# Fitting a nanobody to the acidic face of a DUF1292 protein

A surface crowded with carboxylates poses a chemical problem. Covering them strips away water, so a binder must offer charges or hydrogen bonds in exchange while also fitting the nonpolar side chains between them. The target here, a DUF1292 domain-containing protein, presented such a surface: a largely helical patch of aspartates, glutamates and leucines beside its N-terminal strand.

Target sequence: MSVSIKEAAMRRDEEGSYVGKTVFELEGHKAGYEINFFSKKGKDWDYSLSFADEPGSEELFLELDARLEEDDELFDLLLDAALDAEQA

Starting nanobody (VHH): QVQLQESGGGLVQAGGSLRLSCAASGRNFSRYGVGWYRQAPGKERELVATIGAYRRTKYADSVRGRFTIARDNAKNTVYLQMNSLNPEDTAVYYCNARRLGISTLELYDYWGQGTQVTVSS

Here is the predicted structure of the unmutated complex.
Amino acid sequence: MSVSIKEAAMRRDEEGSYVGKTVFELEGHKAGYEINFFSKKGKDWDYSLSFADEPGSEELFLELDARLEEDDELFDLLLDAALDAEQA
Amino acid sequence: QVQLQESGGGLVQAGGSLRLSCAASGRNFSRYGVGWYRQAPGKERELVATIGAYRRTKYADSVRGRFTIARDNAKNTVYLQMNSLNPEDTAVYYCNARRLGISTLELYDYWGQGTQVTVSS
């Protein structure tokens, strides 16, 4: 697997909830992606996936979305990137 | 570097329970996903359960509802609670820690030495 991180951010909203994102590219995918993260207390994380800019292949998008549910190494890498950006 | 030590294995009667522990030494264990795998004689090593760094859990179908994986990052320890054990659960159980490095894109992949679980009928 080859992942290129283009941008990452994490902030706390007024209620102390985590709101973040990681923008990334995958080898073999023409489109870039954005994953958005949300967690009230940093314990349980919701996420959503979107194209970062121009839409790409729907088939590849759905495969990636399914992979994010099953591949903790990929999910954790993307969330680590966002969380590490907060303390900067 | 992460070093892993499993404990909690042993002999138990069918229907019984055991709790396995995977104690880690090394830095940043809280950033690793952790899995339990098992290998019975003459069989391939198979996934039992995983818990991600951010506590997403997954279970093999054969253990779903009977086993629970949990982590305590303050103690650098991951547990596998095994209930309703049957003889088919007999195996050596291995702890595994994995992480992709952001700046290196390398897979860090460490294994413990294993602990024997034997379930008698």

All structures and binding effects were computed from modelled interfaces, and none was measured. Numbering is sequential along each chain and follows no antibody scheme.

At the start, the binder's CDR2 loop lay against the helical patch, Arg31 of CDR1 paired with target Asp84, and CDR3 touched target Glu73, Leu77 and Asp80. Each step introduced mutations into the best design so far, called the incumbent, and was judged against it.

## CDR2 and CDR3 on the helical patch

In step 1, Tyr54Trp greatly reduced predicted binding relative to the starting design. In CDR2, Tyr54 had rested against target Asp76, Leu79, Asp80 and Leu83 and hydrogen-bonded to Asp80. With tryptophan, the binder could not be placed reliably, perhaps because the fused rings were too large for the site. Tyrosine was retained.

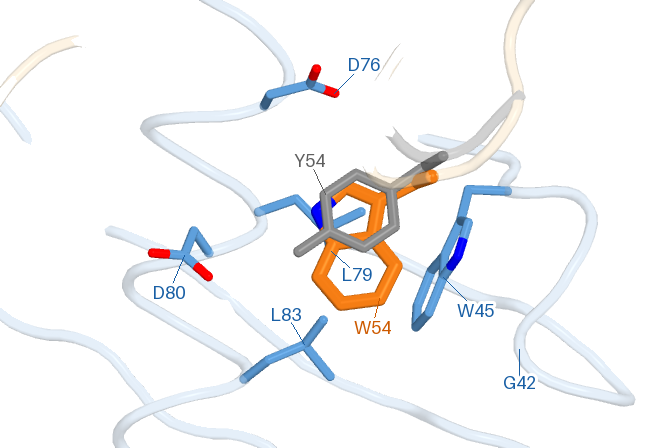
Tyr54Trp is shown with the old side chain gray, the new one orange and target residues blue, including Asp76, Leu79, Asp80 and Leu83. In every panel, a dashed line is a polar contact in that particular model; the text follows the consensus of the predictions, so the two can differ.

Taken on its own, Leu100Arg in step 2 appeared to favor binding in the model. This CDR3 leucine had packed against target Glu73 and Leu77. Arginine kept the Glu73 contact and formed a salt bridge to target Asp71, while binder Leu105 gained contact with target Leu74. A positive charge among these carboxylates presumably outweighed the cost of approaching target Arg67. The variant became the incumbent.

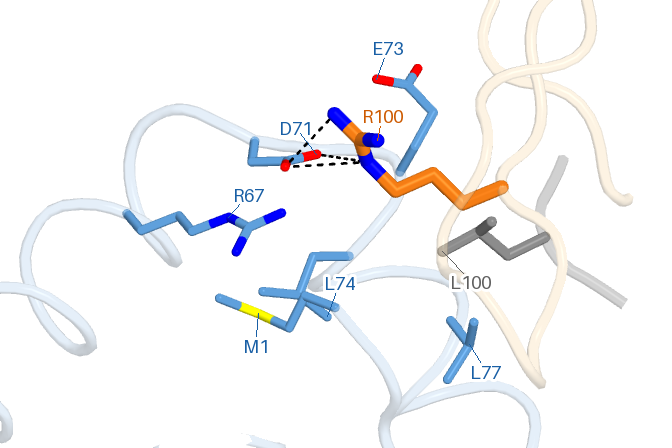
Leu100Arg is shown with target Arg67, Asp71, Glu73, Leu74 and Leu77.

The predicted effect of Tyr54Leu, in step 3, was much weaker binding. No dependable bound arrangement emerged, so there were no new contacts to examine. Leucine is hydrophobic, but its branched shape may have been a poor substitute for a flat ring lying against target Leu79 and Leu83. The mutation was discarded.

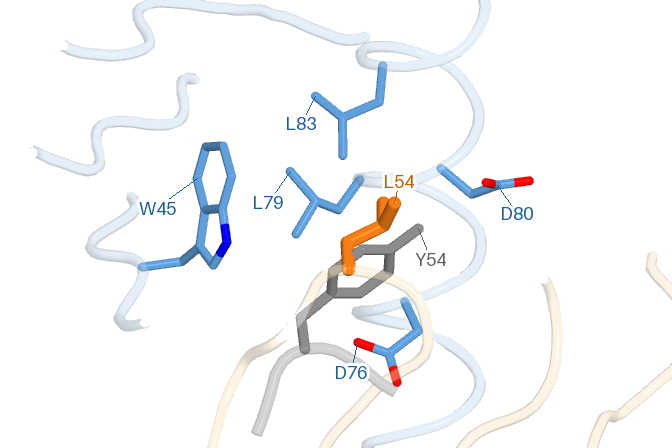
Tyr54Leu is shown with target Trp45, Asp76, Leu79, Asp80 and Leu83.

Step 4 combined Gly101Glu and Ile102Thr in CDR3, which improved predicted binding. Gly101 had only grazed target Leu77, and Ile102 had brushed target Val3 and Leu77. Glu101 found no lasting partner, but Thr102 hydrogen-bonded to the backbone of Leu77 and packed against target Ala81. Binder Arg100 also moved away from target Arg67, traded its Asp71 salt bridge for one with Glu73, and met Met1 and Leu77. The threonine hydroxyl offered a plausible explanation, although neither mutation was tested alone. Both were carried forward.

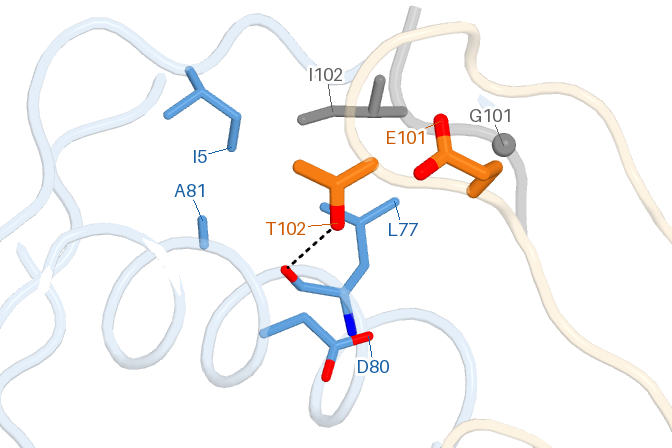
Gly101Glu and Ile102Thr are shown with target Ile5, Leu77, Asp80 and Ala81, with the old binder laid onto the new pose.

By itself, Arg56Ser in step 5 appeared to disfavor modelled binding strongly. In CDR2, Arg56 had formed a salt bridge with target Asp72, hydrogen-bonded to the backbone of Leu68, and lain along Glu69 and Phe75. The serine variant had no well-defined position on the target, probably because a short, neutral side chain could not reproduce those interactions. Arginine stayed.

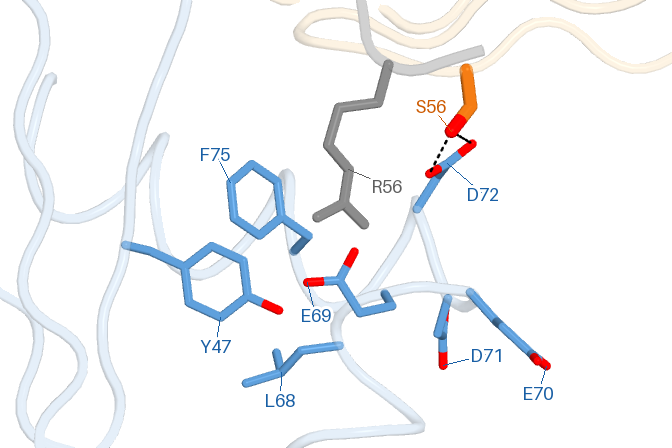
Arg56Ser is shown with target Leu68, Glu69, Asp72 and Phe75.

The expected effect of Arg100Tyr, in step 6, was weaker binding. Tyrosine still touched target Met1 and Glu73, but lacked arginine's salt bridge to Glu73 and its contact with Leu77. Binder Thr102 also lost its hydrogen bond to the target backbone. The result suggested that a ring was less useful here than a flexible cation, and the incumbent stood.

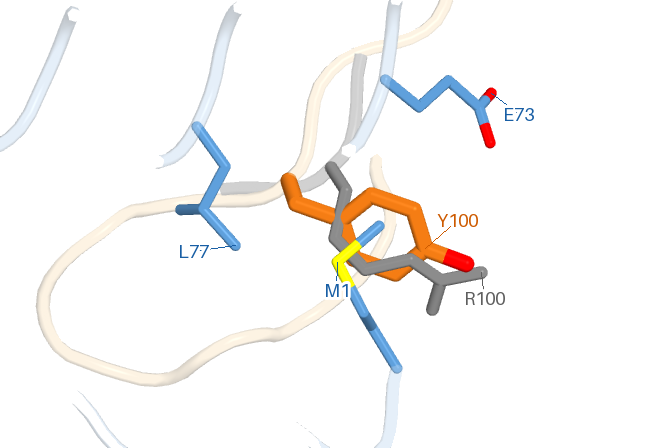
Arg100Tyr is shown with target Met1, Glu73 and Leu77.

Step 7 paired Tyr54Ser with Arg100Glu and sharply reduced predicted binding. The complex could not be modelled with any certainty. Serine removed the ring from the helical patch, while glutamate put a negative charge where arginine had paired with target Glu73. Either could have been harmful, and neither was kept.

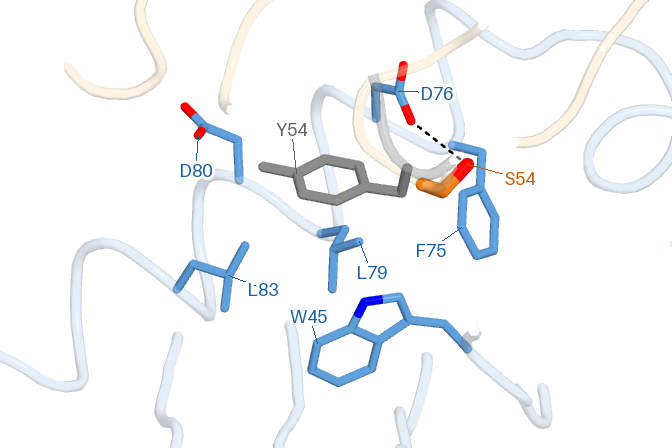
Tyr54Ser is shown with target Trp45, Asp76, Leu79, Asp80 and Leu83.

## The N-terminal strand and the neighboring helix

Taken together, Ser103Asp and Leu105Val in step 8 appeared to favor binding in the model. In CDR3, Ser103 had lacked a steady partner, whereas Asp103 made a backbone-to-backbone hydrogen bond with target Val3 and also bonded to Ser4. Val105 settled against target Met1, which leucine had only skimmed. Binder Arg100 gained a hydrogen bond to the Met1 backbone, though it again approached target Arg67.

Meanwhile, binder Arg99 and Arg100 lost their salt bridges to target Asp80 and Glu73, respectively. Pairing with the strand may have more than repaid these losses, but the contributions of the mutations could not be separated. Both entered the incumbent.

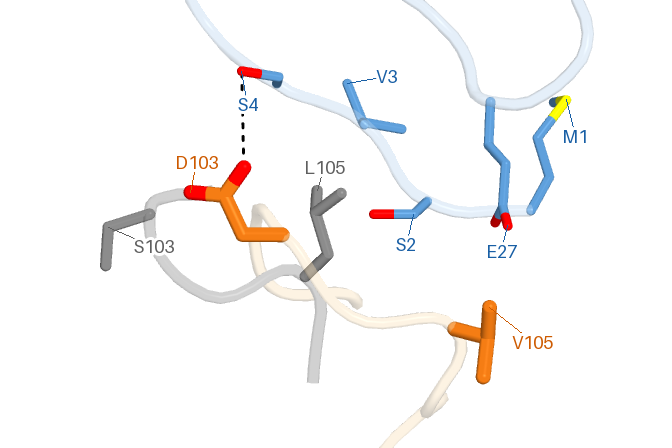
Ser103Asp and Leu105Val are shown with target Met1, Ser2, Val3 and Ser4, with the old binder laid onto the new pose.

The predicted effect of Arg98His, in step 9, was far weaker binding. Near the base of CDR3, Arg98 had packed against target Glu73. Histidine kept that contact and added a hydrogen bond to it, so the contacts did not explain the decline. Loss of positive charge near an acidic surface was one possibility. Arginine was retained.

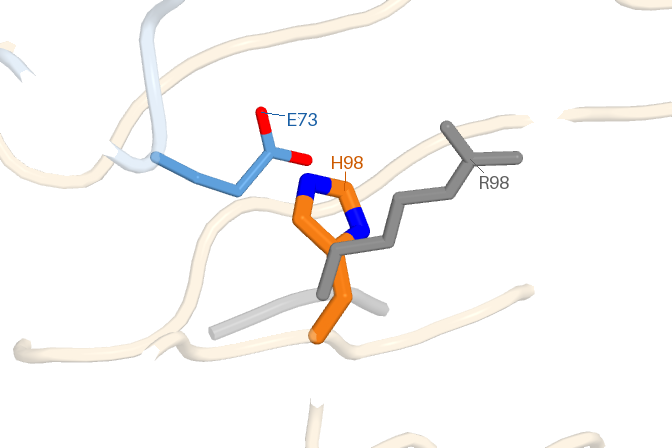
Arg98His is shown with target Glu73.

In step 10, Tyr54Phe did essentially nothing to predicted binding. Phenylalanine lost the hydrogen bond to target Asp80 but preserved the packing against Asp76, Leu79, Asp80 and Leu83. Read alongside tryptophan and leucine, this implied that the six-membered ring mattered more than its hydroxyl. Without a gain, the incumbent kept tyrosine.

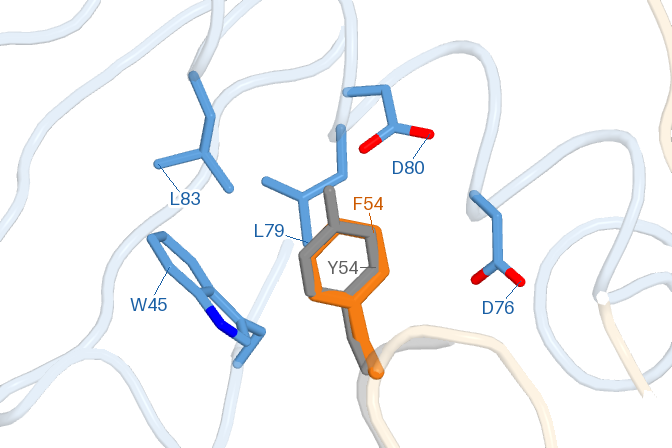
Tyr54Phe is shown with target Trp45, Asp76, Leu79, Asp80 and Leu83.

## CDR3 around target Leu77

As a pair, Thr102Val and Leu107Pro in step 11 appeared neutral for modelled binding. By this stage Thr102 was packing against target Ile5 and Leu77 without its earlier hydrogen bond, and the similarly shaped valine did likewise. Proline largely withdrew from target Glu73, and binder Val105 lost its packing with target Met1. New salt bridges from binder Arg98 and Arg100 to Glu73 may have compensated. Neither mutation was adopted.

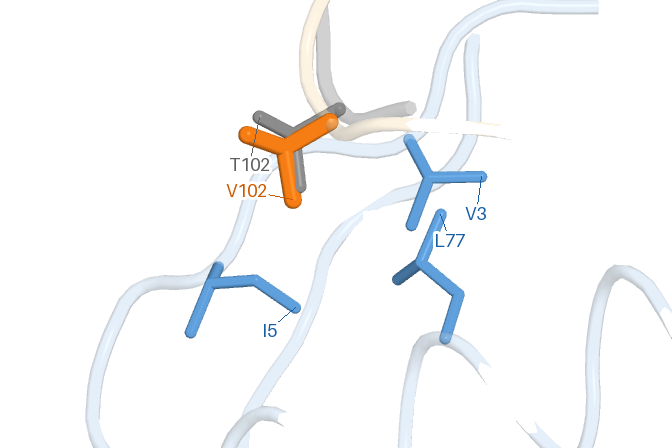
Thr102Val is shown with target Val3, Ile5 and Leu77.

The expected effect of Glu101Asp with Tyr108Glu, in step 12, was weaker binding. Binder position 101 only grazed target Leu77 before and after, and position 108 had no lasting contact in either form. Nevertheless, the hydrogen bonds from binder Arg100, Asp103 and Thr104 to target Met1, Val3 and Ser2 disappeared. The mutations may have altered the loop's shape, or the added negative charge may have been repelled. Both were dropped.

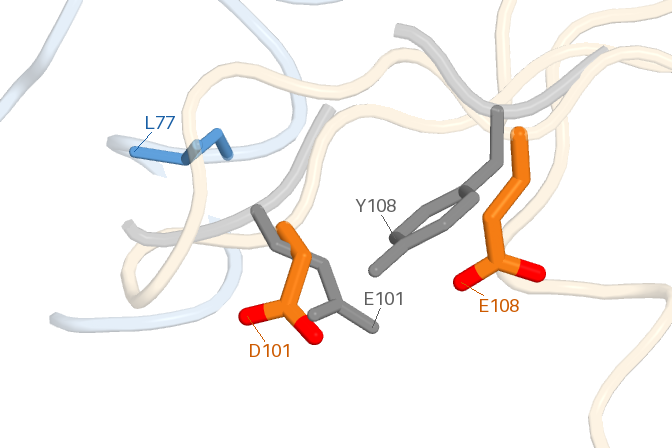
Glu101Asp and Tyr108Glu are shown with target Leu77.

Step 13 joined Arg100Tyr to Val105Gly and greatly reduced predicted binding. Tyrosine lay against target Met1, Glu73 and Leu77 but lacked arginine's hydrogen bond to the Met1 backbone, and glycine scarcely reached Met1. Binder Thr102 lost target Ile5, and the backbone hydrogen bonds to target Val3 and Ser2 again vanished. Because Arg100Tyr alone had cost less, glycine may have loosened the loop further, although that comparison involved an earlier incumbent. The pair was discarded.

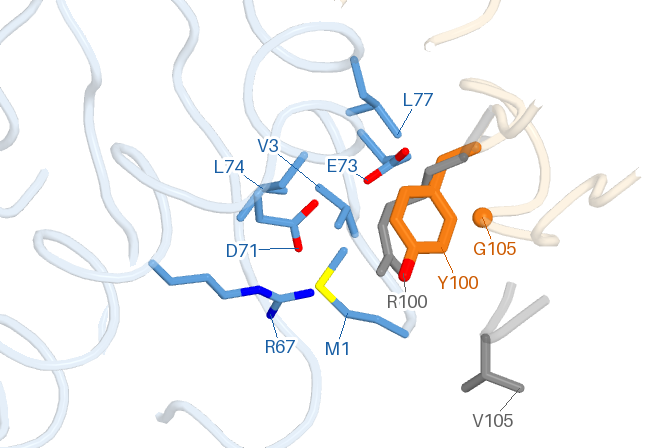
Arg100Tyr and Val105Gly are shown with target Met1, Val3, Glu73 and Leu77.

## The helical face from target Leu68 to Asp84

Taken alone, Arg56Thr in step 14 appeared to disfavor modelled binding severely. Without the arginine that had reached target Leu68, Glu69, Asp72 and Phe75, the binder found no convincing placement. Threonine thus echoed serine, supporting the inference that this position needed length, positive charge or both. The incumbent was unchanged.

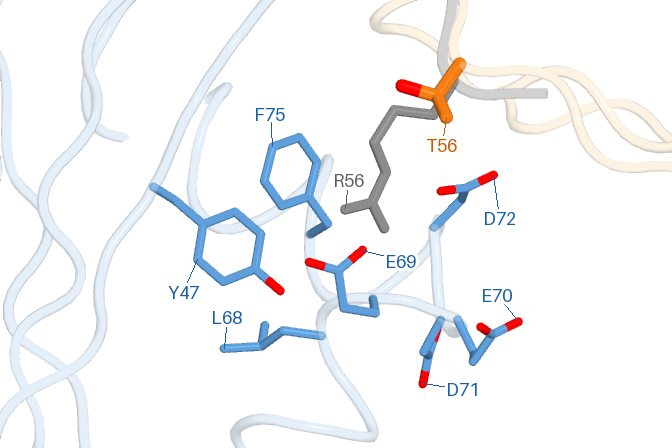
Arg56Thr is shown with target Leu68, Glu69, Asp72 and Phe75, with the variant laid onto the earlier design's pose.

The predicted effect of Gly52Tyr with Thr102Trp, in step 15, was much weaker binding. In CDR2, Tyr52 pressed against target Asp72, which glycine had hardly touched. Trp102 kept the contacts with target Ile5 and Leu77, spread onto Asp80 and Ala81, and hydrogen-bonded to Asp84. However, the binder shifted. Its Arg56 lost target Leu68 and Glu69, and its Ala53 no longer packed against Asp76, while its Arg55 engaged Leu68 and Asp72. The added bulk probably made local contacts at the expense of the overall fit. Neither mutation was kept.

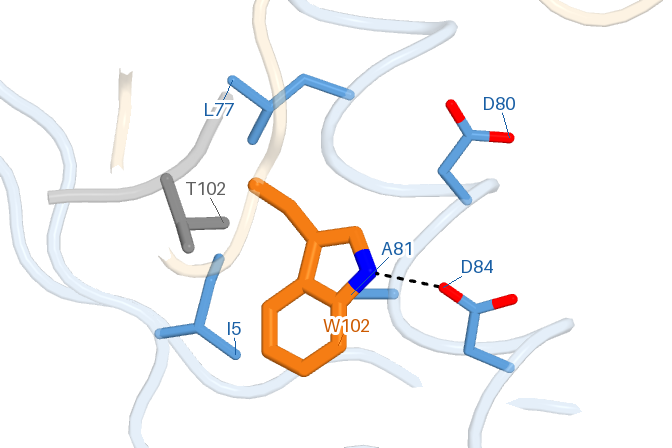
Thr102Trp is shown with target Ile5, Leu77, Asp80, Ala81 and Asp84, with the old binder laid onto the new pose.

Step 16 combined Tyr54Phe with Leu107Met and improved predicted binding. Phe54 gave up the hydrogen bond to target Asp80, kept the ring's packing and also touched target Trp45. In CDR3, Met107 lay against target Glu73 much as leucine had. Since Tyr54Phe alone had been neutral in the same incumbent, the gain pointed to Leu107Met or to the combination, though the contacts gave no clear reason. Both were carried forward.

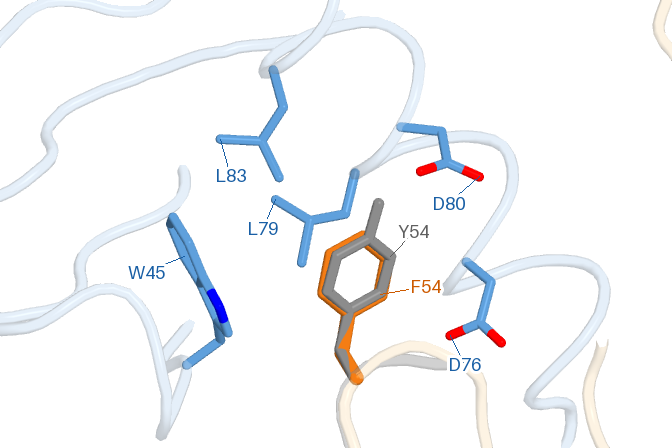
Tyr54Phe is shown among target Trp45, Asp76, Leu79, Asp80 and Leu83.

## The whole interface

The best design overall came from step 16 and carried Tyr54Phe, Leu100Arg, Gly101Glu, Ile102Thr, Ser103Asp, Leu105Val and Leu107Met. Its modelled interface was well defined, and its predicted binding was far better than that of the starting nanobody.

Final sequence: QVQLQESGGGLVQAGGSLRLSCAASGRNFSRYGVGWYRQAPGKERELVATIGAFRRTKYADSVRGRFTIARDNAKNTVYLQMNSLNPEDTAVYYCNARRRETDTVEMYDYWGQGTQVTVSS

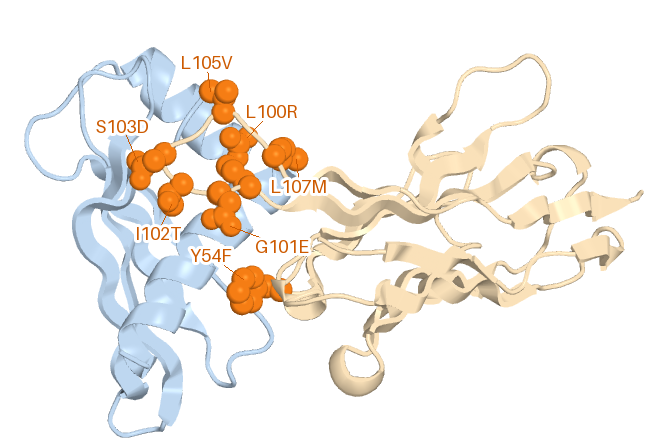
The final complex is shown with the target pale blue, the binder pale orange and the side chains that differ from the start as orange spheres.

In the binder's CDR2, the predictions favored phenylalanine or tyrosine at position 54, lying against target Leu79 and Leu83, and arginine at 56, reaching target Asp72 and the Leu68 backbone. Binder Arg31 and Lys58 supplied further salt bridges, although their importance was not tested.

In CDR3, they favored arginines at 98 and 100 near target Glu73, and a compact threonine, or probably valine, at 102 against target Ile5 and Leu77. Binder Asp103 and Val105 were favored as a pair along the target's N-terminal segment, as was Met107 in the company of Phe54.

The predictions argued against tryptophan or leucine at 54, short polar residues at 56, histidine at 98 and tyrosine at 100. They also disfavored added bulk at 52 and 102 together, and combinations that cost CDR3 its hydrogen bonds to the target's strand. Overall, they favored a binder that met the carboxylates with long cations, fitted a single ring to the leucine patch and paired its backbone with the adjoining strand.